A binder at this site has to cover a patch of mixed chemistry. The target, elongation factor 1-beta from a Candidatus Woesearchaeota archaeon, presents β-strands and adjoining loops where hydrophobic side chains lie close to both acidic and basic ones. Covering the greasy parts risks burying charges that need water or a partner. The binder is a nanobody (VHH), and every structure and binding outcome here is a computed prediction, with nothing measured.

Target sequence: MGFAVVTLKVMPSSPDTNLEELEIKVKEEITKFAGDGETKTEIKPVAFGLNSLNIIFVMDETKGSPDPVAEIVDKFEEVNSAEISDVRRALG

Starting nanobody: QVQLVESGGGLVQPGRSLRLSCAASGYTLSISLVAWYRQAPGKQRELVASIQTHSPPKYADSVKGRFTISRDNGKNTVYLQMNSLKPEDTAVYYCNVIIDDYWGQGTQVTVSS

Folding the sequences together gives this model.
């Protein structure tokens, strides 16, 4: 029995991208993968008006790699790139 | 400022029960993935039980049927009801909020004749 705590880092394609709407779309993909659970969203400045959308979620370790979620989100029109930036085992 | 405080530990005989509490301030437990861990002397910390929204609680095999995790959202508190206690349940029990990795200081449970 164990959990992984995963950070999905999403770089929007434009400073004009509506991050609230993007967050909703990204969370839908996370829910399809990891189920309906707790998430935490952090918006971090990157450069010159552009912010990254960082969504932290929990997944069962037995579900395998979270990479497919990043691959799907990476193809969104409003997304320049998406990647798994951190994976931590919940035991500490 | 987040604080988790465990309580309810003690010295009890085998077969008895204890109820542990994890009370939070500065953090809302009702929507969080909360876990109880334990660490016995000379052993690694292990996951005992977890509770989250929209899913049944999960338990380590060694405690299934004896331990129950629950929460009281009005008191911002998570509980671990420990029935049919055994000497091998002797450990320091810790409350943990998984995503933000906050820990309490722990509460000692000792099961001994």
């Amino acid at each position: 029995m164990g959990f992984a705590v995963v950070t999905l880092k999403v770089m929007p394609s434009s400073p004009d991208t509506n991050l609230e709407e993007l967050e909703i779309k990204v969370k839908e993909e996370i829910t399809k993968f990891a189920g309906d659970g707790e998430t935490k969203t952090e918006i971090k400045p990157v450069a010159f008006g552009l912010n990254s959308l960082n969504i932290i979620f929990v997944m069962d370790e037995t579900k395998g790699s979270p990479d497919p979620v990043a691959e799907i989100v990476d193809k969104f029109e409003e997304v320049n790139s998406a990647e798994i930036s951190d994976v931590r085992r919940a035991l500490g | 400022q987040v604080q988790l405080v465990e309580s309810g530990g003690g010295l009890v005989q085998p077969g008895r029960s204890l109820r542990l509490s994890c009370a939070a301030s500065g953090y809302t437990l009702s929507i969080s993935l909360v876990a109880w861990y334990r660490q016995a002397p000379g052993k690694q910390r292990e996951l005992v039980a977890s509770i989250q929204t929209h899913s049944p609680p999960k338990y380590a095999d060694s405690v299934k049927g004896r331990f129950t995790i629950s929460r009281d959202n009005g008191k911002n508190t998570v509980y671990l009801q420990m029935n049919s206690l055994k000497p091998e349940d002797t450990a320091v029990y810790y409350c943990n909020v998984i995503i933000d990795d906050y820990w309490g200081q722990g509460t000692q449970v000792t099961v001994s004749s």

Residues are numbered sequentially along each chain, without an antibody numbering scheme. In the starting model, the nanobody's Leu33 (CDR1) lies against target Phe3 and Val58, and its backbone hydrogen-bonds to Glu38. From CDR2, Ser50 meets target Phe3, His54 meets Asp36, and Lys58 forms a salt bridge with Asp60. Framework Tyr37 contacts target Ala90 and Leu91, while Leu47 covers Met1 and Phe3. In CDR3, Ile98 and Ile99 make backbone hydrogen bonds to target Arg88, and Asp100 and Asp101 pair with Lys40 and Arg88, respectively.

Mutations are always in the nanobody. Each variant is made from and compared with the parent, the best design up to that point.

S32Q/Y59R/I98F is predicted to bind much more weakly than the starting design. In the parent, Ser32 only grazes target Glu38 and Tyr59 (CDR2) only grazes Met1, whereas Ile98 rests on Ala90. The variant has no reliable modeled pose. An aromatic ring at 98 may be too bulky, but the three mutations cannot be separated.

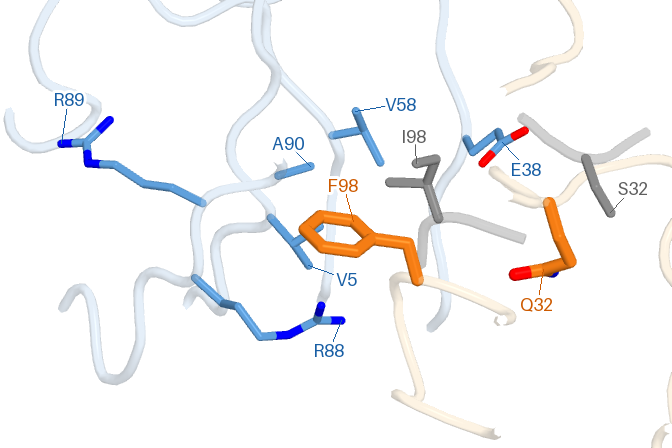
I98F and S32Q near target Val5, Glu38, Val58, Arg88 and Ala90, with old side chains gray, new ones orange and target residues blue. Throughout, dashed lines are the polar contacts of just the one model drawn; the text counts only contacts that most of the models share.

L33N/I98F/D101T ranks far worse and also lacks a trustworthy pose. Asn33 puts a polar amide where leucine covered target Phe3 and Val58, Thr101 gives up the charge that paired with Arg88, and Phe98 again adds bulk. Any of these could contribute.

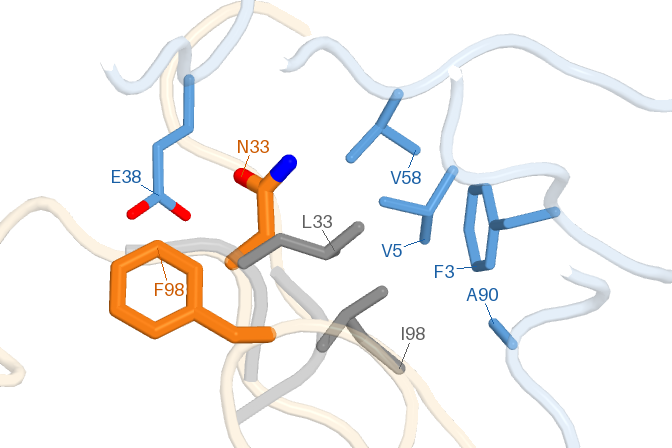
L33N and I98F laid onto the parent's pose, with target Phe3, Val5, Glu38, Val58 and Ala90.

With I31N, predicted binding is essentially unchanged, and the parent is kept. Isoleucine and asparagine at this CDR1 position both merely brush target Glu38, which suggests that the side chain contributes little to the interface.

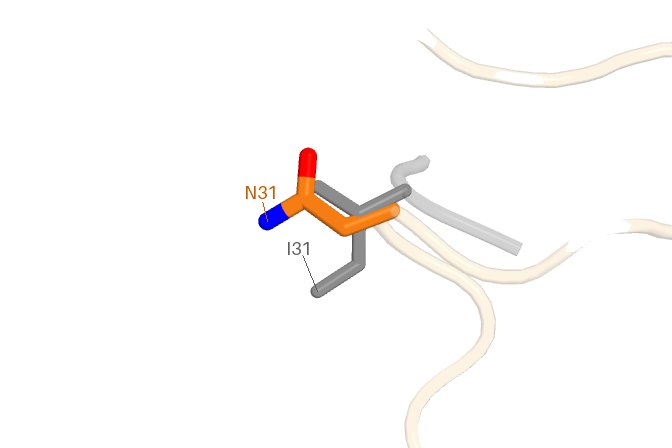
I31N, with no target residue close enough to be drawn.

S32N ranks worse. Ser32 has only marginal contact with target Glu38, yet with asparagine in its place the complex cannot be modeled with confidence. The contacts do not explain this loss.

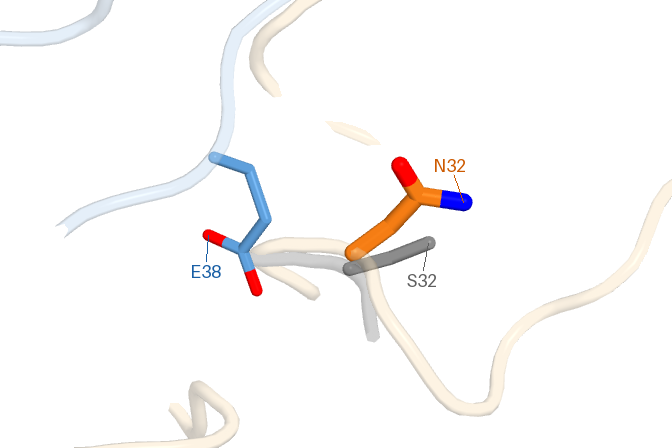
S32N beside target Glu38.

For I31K/Y59M/I99R, predicted binding is greatly reduced, and no dependable pose emerges. Positions 31 and 59 are peripheral, but the parent's Ile99 is nestled among target Glu38, Thr39, Lys40 and Val58. Arginine would bring a long, charged side chain into that space, close to the positive Lys40. It is the likeliest cause, though it is not tested alone.

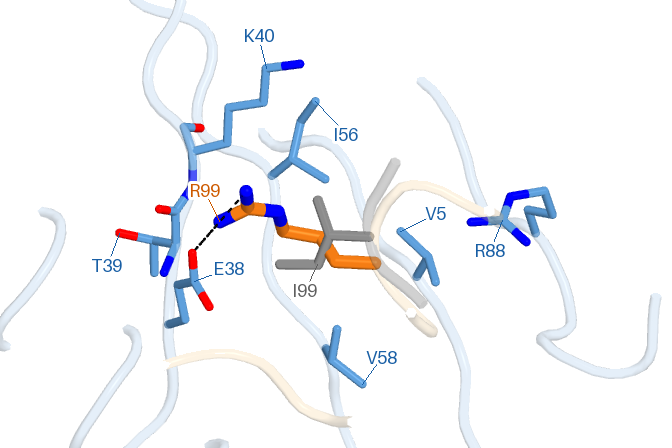
I99R among target Glu38, Thr39, Lys40, Ile56, Val58 and Arg88.

S32K/H54K/I99K is predicted to bind far more weakly. Lysines at 32 and 54 might seem suited to the nearby target Glu38 and Asp36, but the model gives no credible pose in which to look for such pairs. As in the previous variant, a charge replaces the well-packed Ile99, which may outweigh any attraction elsewhere.

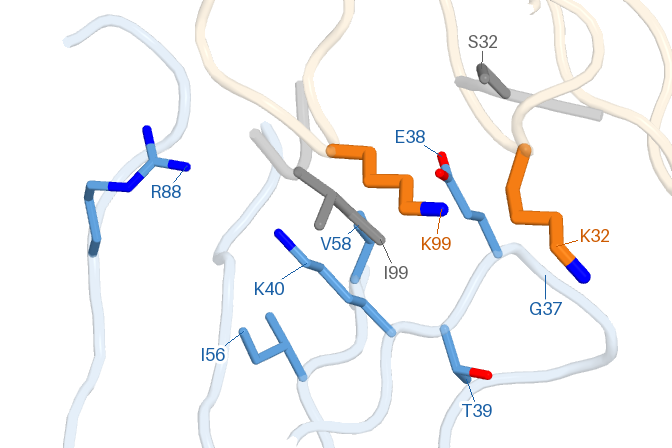
I99K and S32K laid onto the parent's pose, near target Glu38, Thr39, Lys40 and Val58.

Y59L ranks about level with the parent and is not carried forward. Tyrosine makes glancing contact with target Met1, and leucine makes no persistent contact at all. The aromatic ring appears dispensable here.

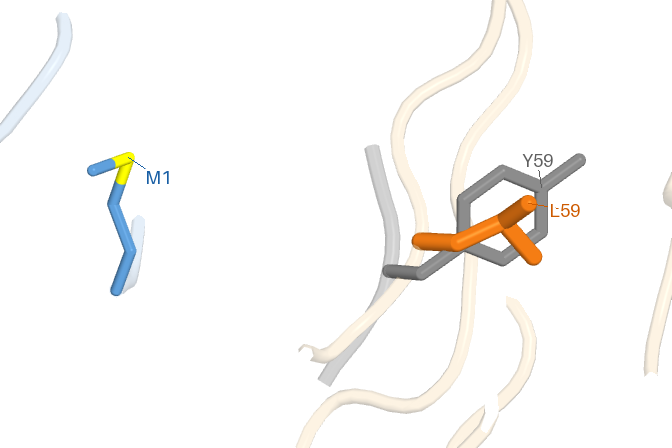
Y59L near target Met1.

T53V/I99F/D100E ranks far worse, with no settled pose. Thr53 (CDR2) only skims target Asp36, and glutamate at 100 retains the charge that paired with Lys40. Phe99 is hydrophobic like isoleucine but larger and flat, so a poor fit at 99 is a plausible explanation, although this variant does not isolate it.

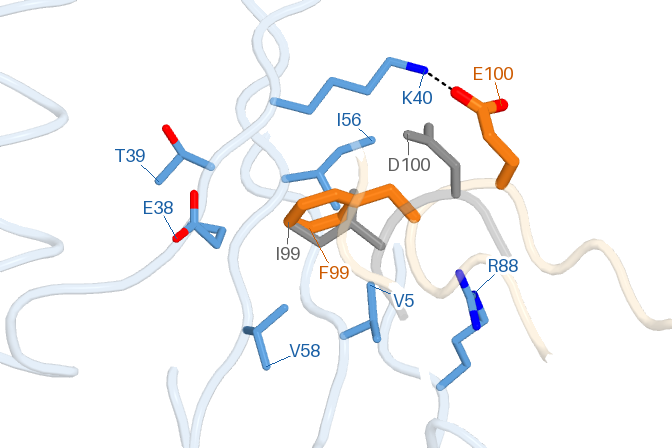
I99F and D100E with target Glu38, Thr39, Lys40, Val58 and Arg88.

I99H greatly reduces predicted binding. This single mutation is enough to leave the complex without a reliable pose. The parent's isoleucine contacts target Val58 and the stretch from Glu38 to Lys40, and a polar, planar imidazole probably cannot reproduce that fit. Together with the arginine, lysine and phenylalanine variants, this points to a need for a compact aliphatic side chain at 99.

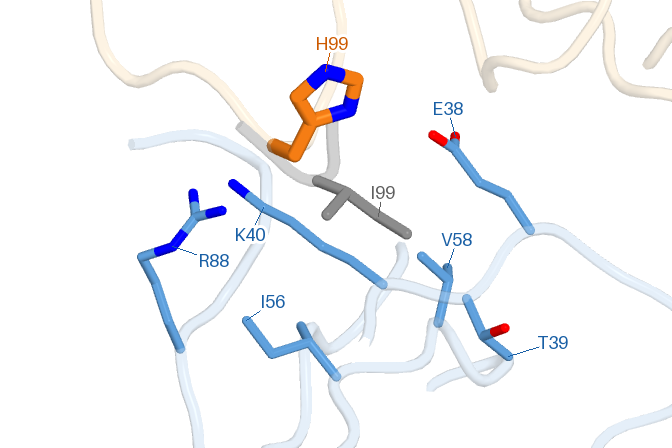
I99H laid onto the parent's pose, among target Glu38, Thr39, Lys40, Ile56 and Val58.

Y27W/T53Y/D100L leaves predicted binding about the same, so the parent stays. In CDR1, Trp27 lies against target Glu38 and hydrogen-bonds to it, where tyrosine scarcely reached. Tyr53 makes no lasting contact. Leu100 loses the salt bridge to target Lys40, but also removes a negative charge that sat close to Glu38. Elsewhere, the nanobody's Ser32 gains a hydrogen bond to Glu38, and Tyr37 gains one to the Leu91 backbone. Gains and losses may cancel.

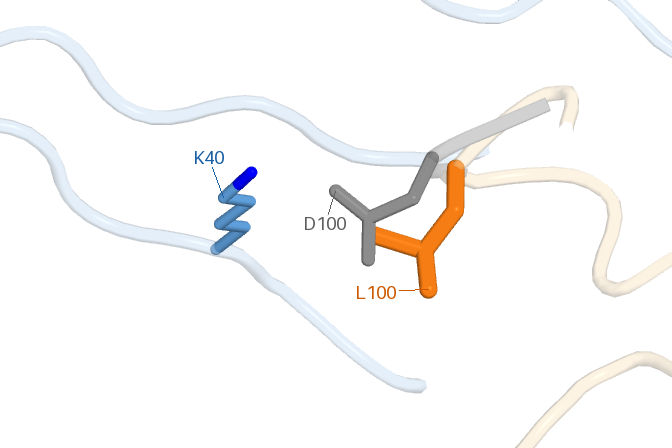
D100L beside target Lys40.

D101E is predicted to bind more weakly. Asp101 lies against target Arg88 and forms a salt bridge with it. Glutamate keeps the charge and adds just one methylene, yet the pose becomes uncertain. Reach and geometry may therefore matter more here than charge alone.

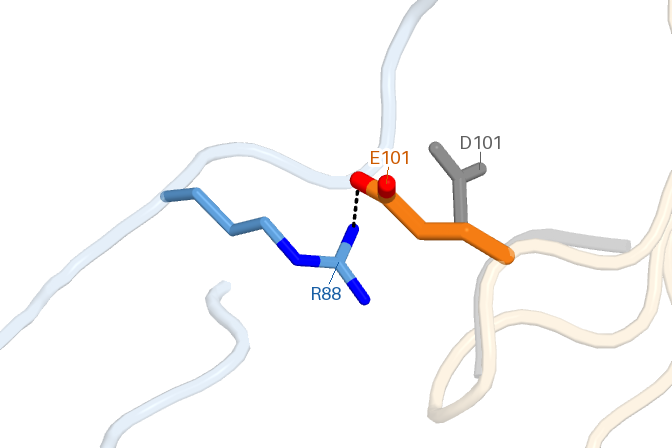
D101E beside target Arg88.

I98V/D100E/D101N is predicted to bind much more tightly and becomes the new parent. Val98 keeps the backbone hydrogen bond to target Arg88, and its side chain now meets Phe3 and Val58, where isoleucine met Ala90. Glu100 preserves the salt bridge with target Lys40 without the close approach to Glu38 that aspartate made. Asn101, similar in size to aspartate, still lies against Arg88 and now hydrogen-bonds to it. The nanobody's Ser32 also picks up a hydrogen bond to Glu38.

Better seating on the hydrophobic patch and less repulsion between acids are reasonable explanations, but the credit belongs to the set. Glu100 also appeared in T53V/I99F/D100E, which adds to the suspicion that Phe99 was the problem there.

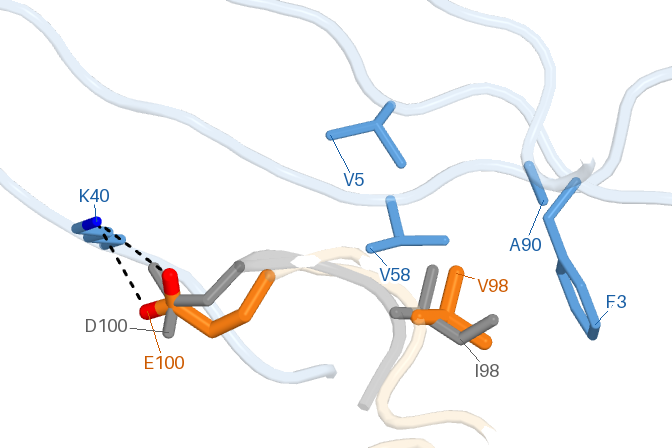
I98V and D100E with target Phe3, Val5, Lys40, Val58 and Ala90.

S32R/L33R/K58I ranks about the same as this parent and is set aside. Arg32 forms a salt bridge with target Glu38 and a hydrogen bond to the Thr39 backbone, so position 32 can hold a large side chain in this setting. Arg33 keeps leucine's contact with target Phe3 and its backbone bond to Glu38, but loses Val58. Ile58 exchanges the salt bridge with target Asp60 for nonpolar contact with Met1 and Phe3. The nanobody also loses a hydrogen bond from Tyr27 to Glu38 and a contact from Arg45 to Leu91. The interface is rearranged with no net predicted benefit.

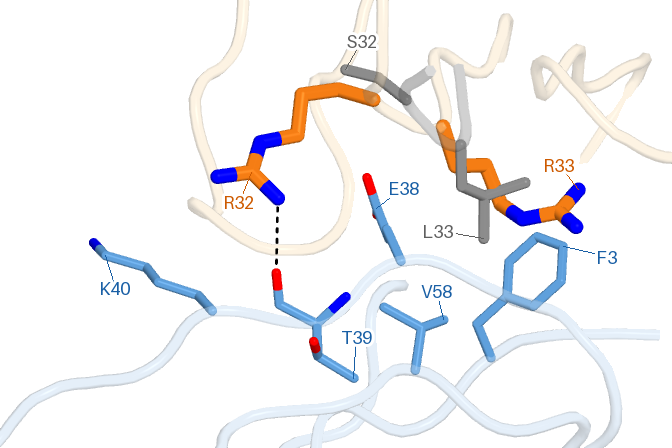
L33R and S32R with target Phe3, Glu38, Thr39, Lys40 and Val58.

With L33M/H54Y/S55K, predicted binding is improved, and the variant takes over as parent. Met33 retains leucine's contacts with target Phe3 and Val58 and the backbone bond to Glu38, and its flexible chain may adapt better to that surface. Tyr54 gives up histidine's contact with target Asp36, while Lys55 reaches the Asp36 backbone with a hydrogen bond that serine did not make. The nanobody's Ile99 gains contact with target Lys40 and Phe57, and Tyr37 shifts its packing from Leu91 to Ala90. The hydrogen bonds from Tyr27 and Ser32 to target Glu38 disappear, so they seem inessential. Which mutation drives the gain is unresolved.

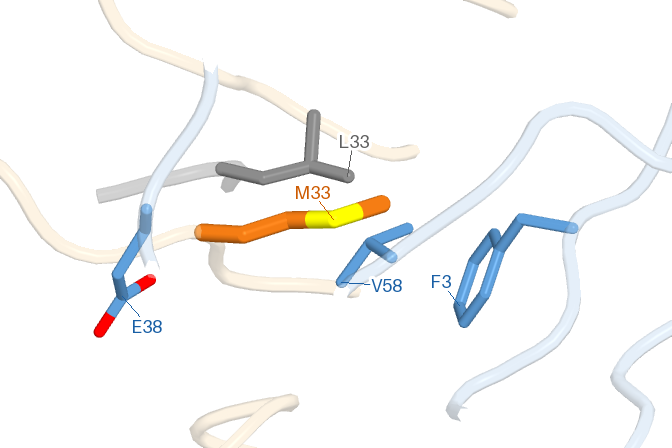
L33M against target Phe3, Glu38 and Val58.

K58E ranks better and is carried forward as the parent. Lys58 formed a salt bridge with target Asp60, whereas Glu58 rests against Met1 and places a like charge near Asp60. The nanobody's Lys55 also loses its hydrogen bond to Asp36. Simple charge pairing would suggest the opposite outcome. The Met1 contact may help, and an exposed salt bridge may be worth little, but the contacts do not fully account for the improvement.

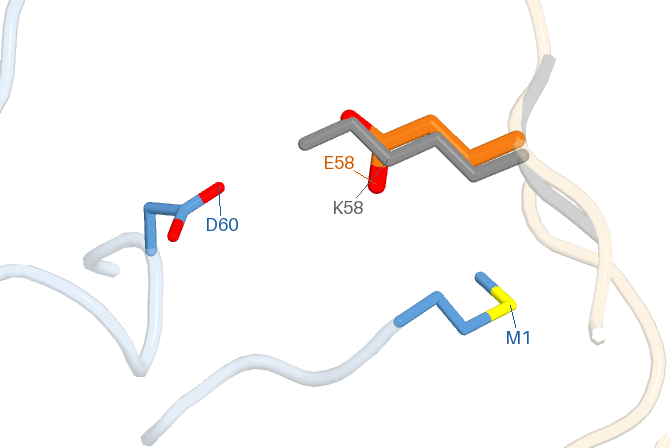
K58E with target Met1 and Asp60.

M33K/I99Y/E100R is predicted to bind far more weakly, and its pose is unreliable. Lys33 brings a charge to target Phe3 and Val58, although arginine was accommodated there in another combination. Tyr99 puts a ring where isoleucine fits among target Glu38, Lys40, Ile56, Phe57 and Val58. Arg100 replaces the acidic partner of Lys40 with a like charge. The result fits the earlier sensitivity at 99, without excluding the other mutations.

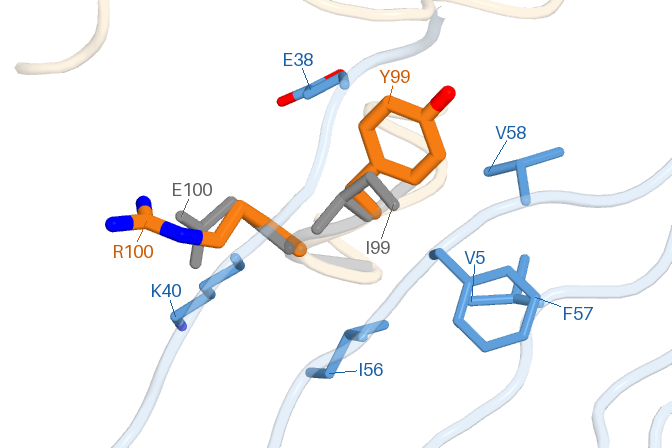
I99Y and E100R laid onto the parent's pose, with target Glu38, Lys40, Ile56, Phe57 and Val58.

Y27S/Y59F/V98G ranks far worse and yields no convincing pose. The parent's Tyr27 and Tyr59 are only in slight contact with target Glu38 and Met1. Val98, however, sits on Phe3 and bonds through its backbone to Arg88. Glycine removes that side chain and loosens the backbone, making it the most plausible, though unproven, source of the loss.

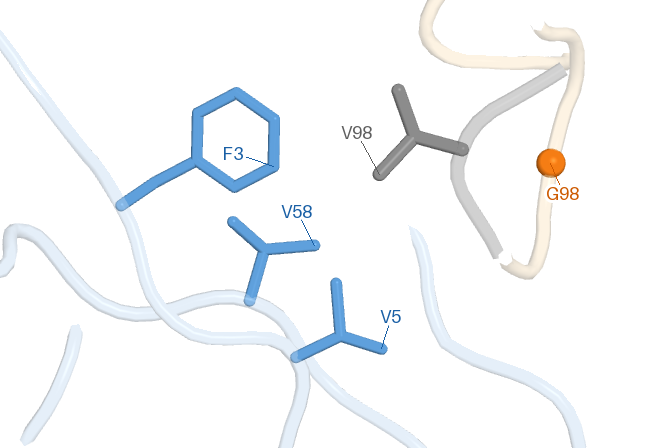
V98G with target Phe3, Val5 and Val58.

For S50G/E58R/Y59F, predicted binding is sharply reduced, and the parent stands. Arg58 restores a salt bridge to target Asp60 and lies against Met1 and Phe3, which looks favorable. Gly50 loses serine's faint contact with Met1, Phe59 remains marginal, and the nanobody's Ile99 trades target Phe57 for Thr39. These changes do not explain so large a drop. Glycine may destabilize the CDR2 strand, or a positive charge at 58 may be unfavorable, as K58E suggests.

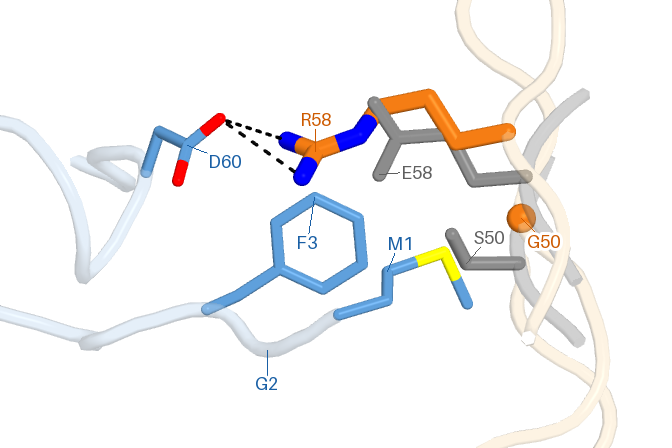
E58R and S50G with target Met1, Gly2, Phe3 and Asp60.

The best design overall carries L33M/H54Y/S55K/K58E/I98V/D100E/D101N. It ranks far better than the starting nanobody, and its interface is modeled with confidence.

Final nanobody: QVQLVESGGGLVQPGRSLRLSCAASGYTLSISMVAWYRQAPGKQRELVASIQTYKPPEYADSVKGRFTISRDNGKNTVYLQMNSLKPEDTAVYYCNVVIENYWGQGTQVTVSS

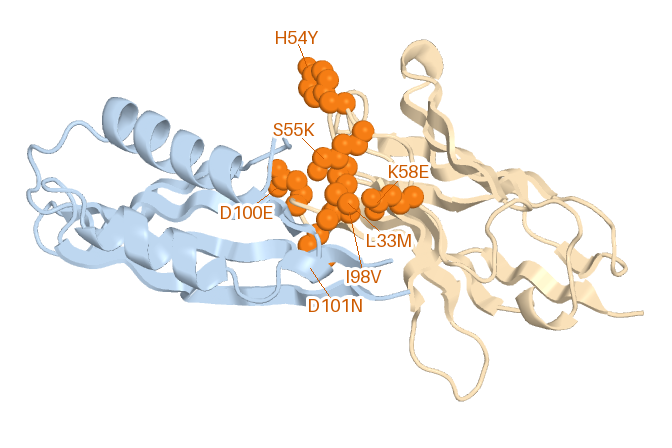
The whole final complex, with the target pale blue, the nanobody pale orange and side chains that differ from the start as orange spheres.

The predictions favor a binder that covers the target's hydrophobic strand residues with aliphatic side chains of modest size. Ile99 has the clearest support: it fits among target Glu38, Lys40, Ile56, Phe57 and Val58, and every variant with an aromatic or basic replacement ranks far worse. Position 98 is best served by valine, which contacts target Phe3 and holds Arg88 through its backbone, while variants with phenylalanine or glycine there fare poorly. Met33 covers target Phe3 and Val58, with a backbone bond to Glu38. Framework Leu47 spans target Met1, Phe3, Ala90 and Leu91 and pairs backbone to backbone with Leu91, and Tyr37 adds contact with Ala90. Neither framework position is varied here.

Around this core, the predictions favor glutamate at 100 for target Lys40 and a short polar residue, asparagine in the best design, at 101 for Arg88. At 58 they prefer glutamate beside target Met1 to lysine paired with Asp60. Positions 31 and 59 each tolerate the one substitution tested alone. The changes to avoid are rings or charges at 99, much larger or smaller residues at 98, glutamate at 101 and asparagine at 32. An added salt bridge is not by itself a reason to expect tighter binding to this target.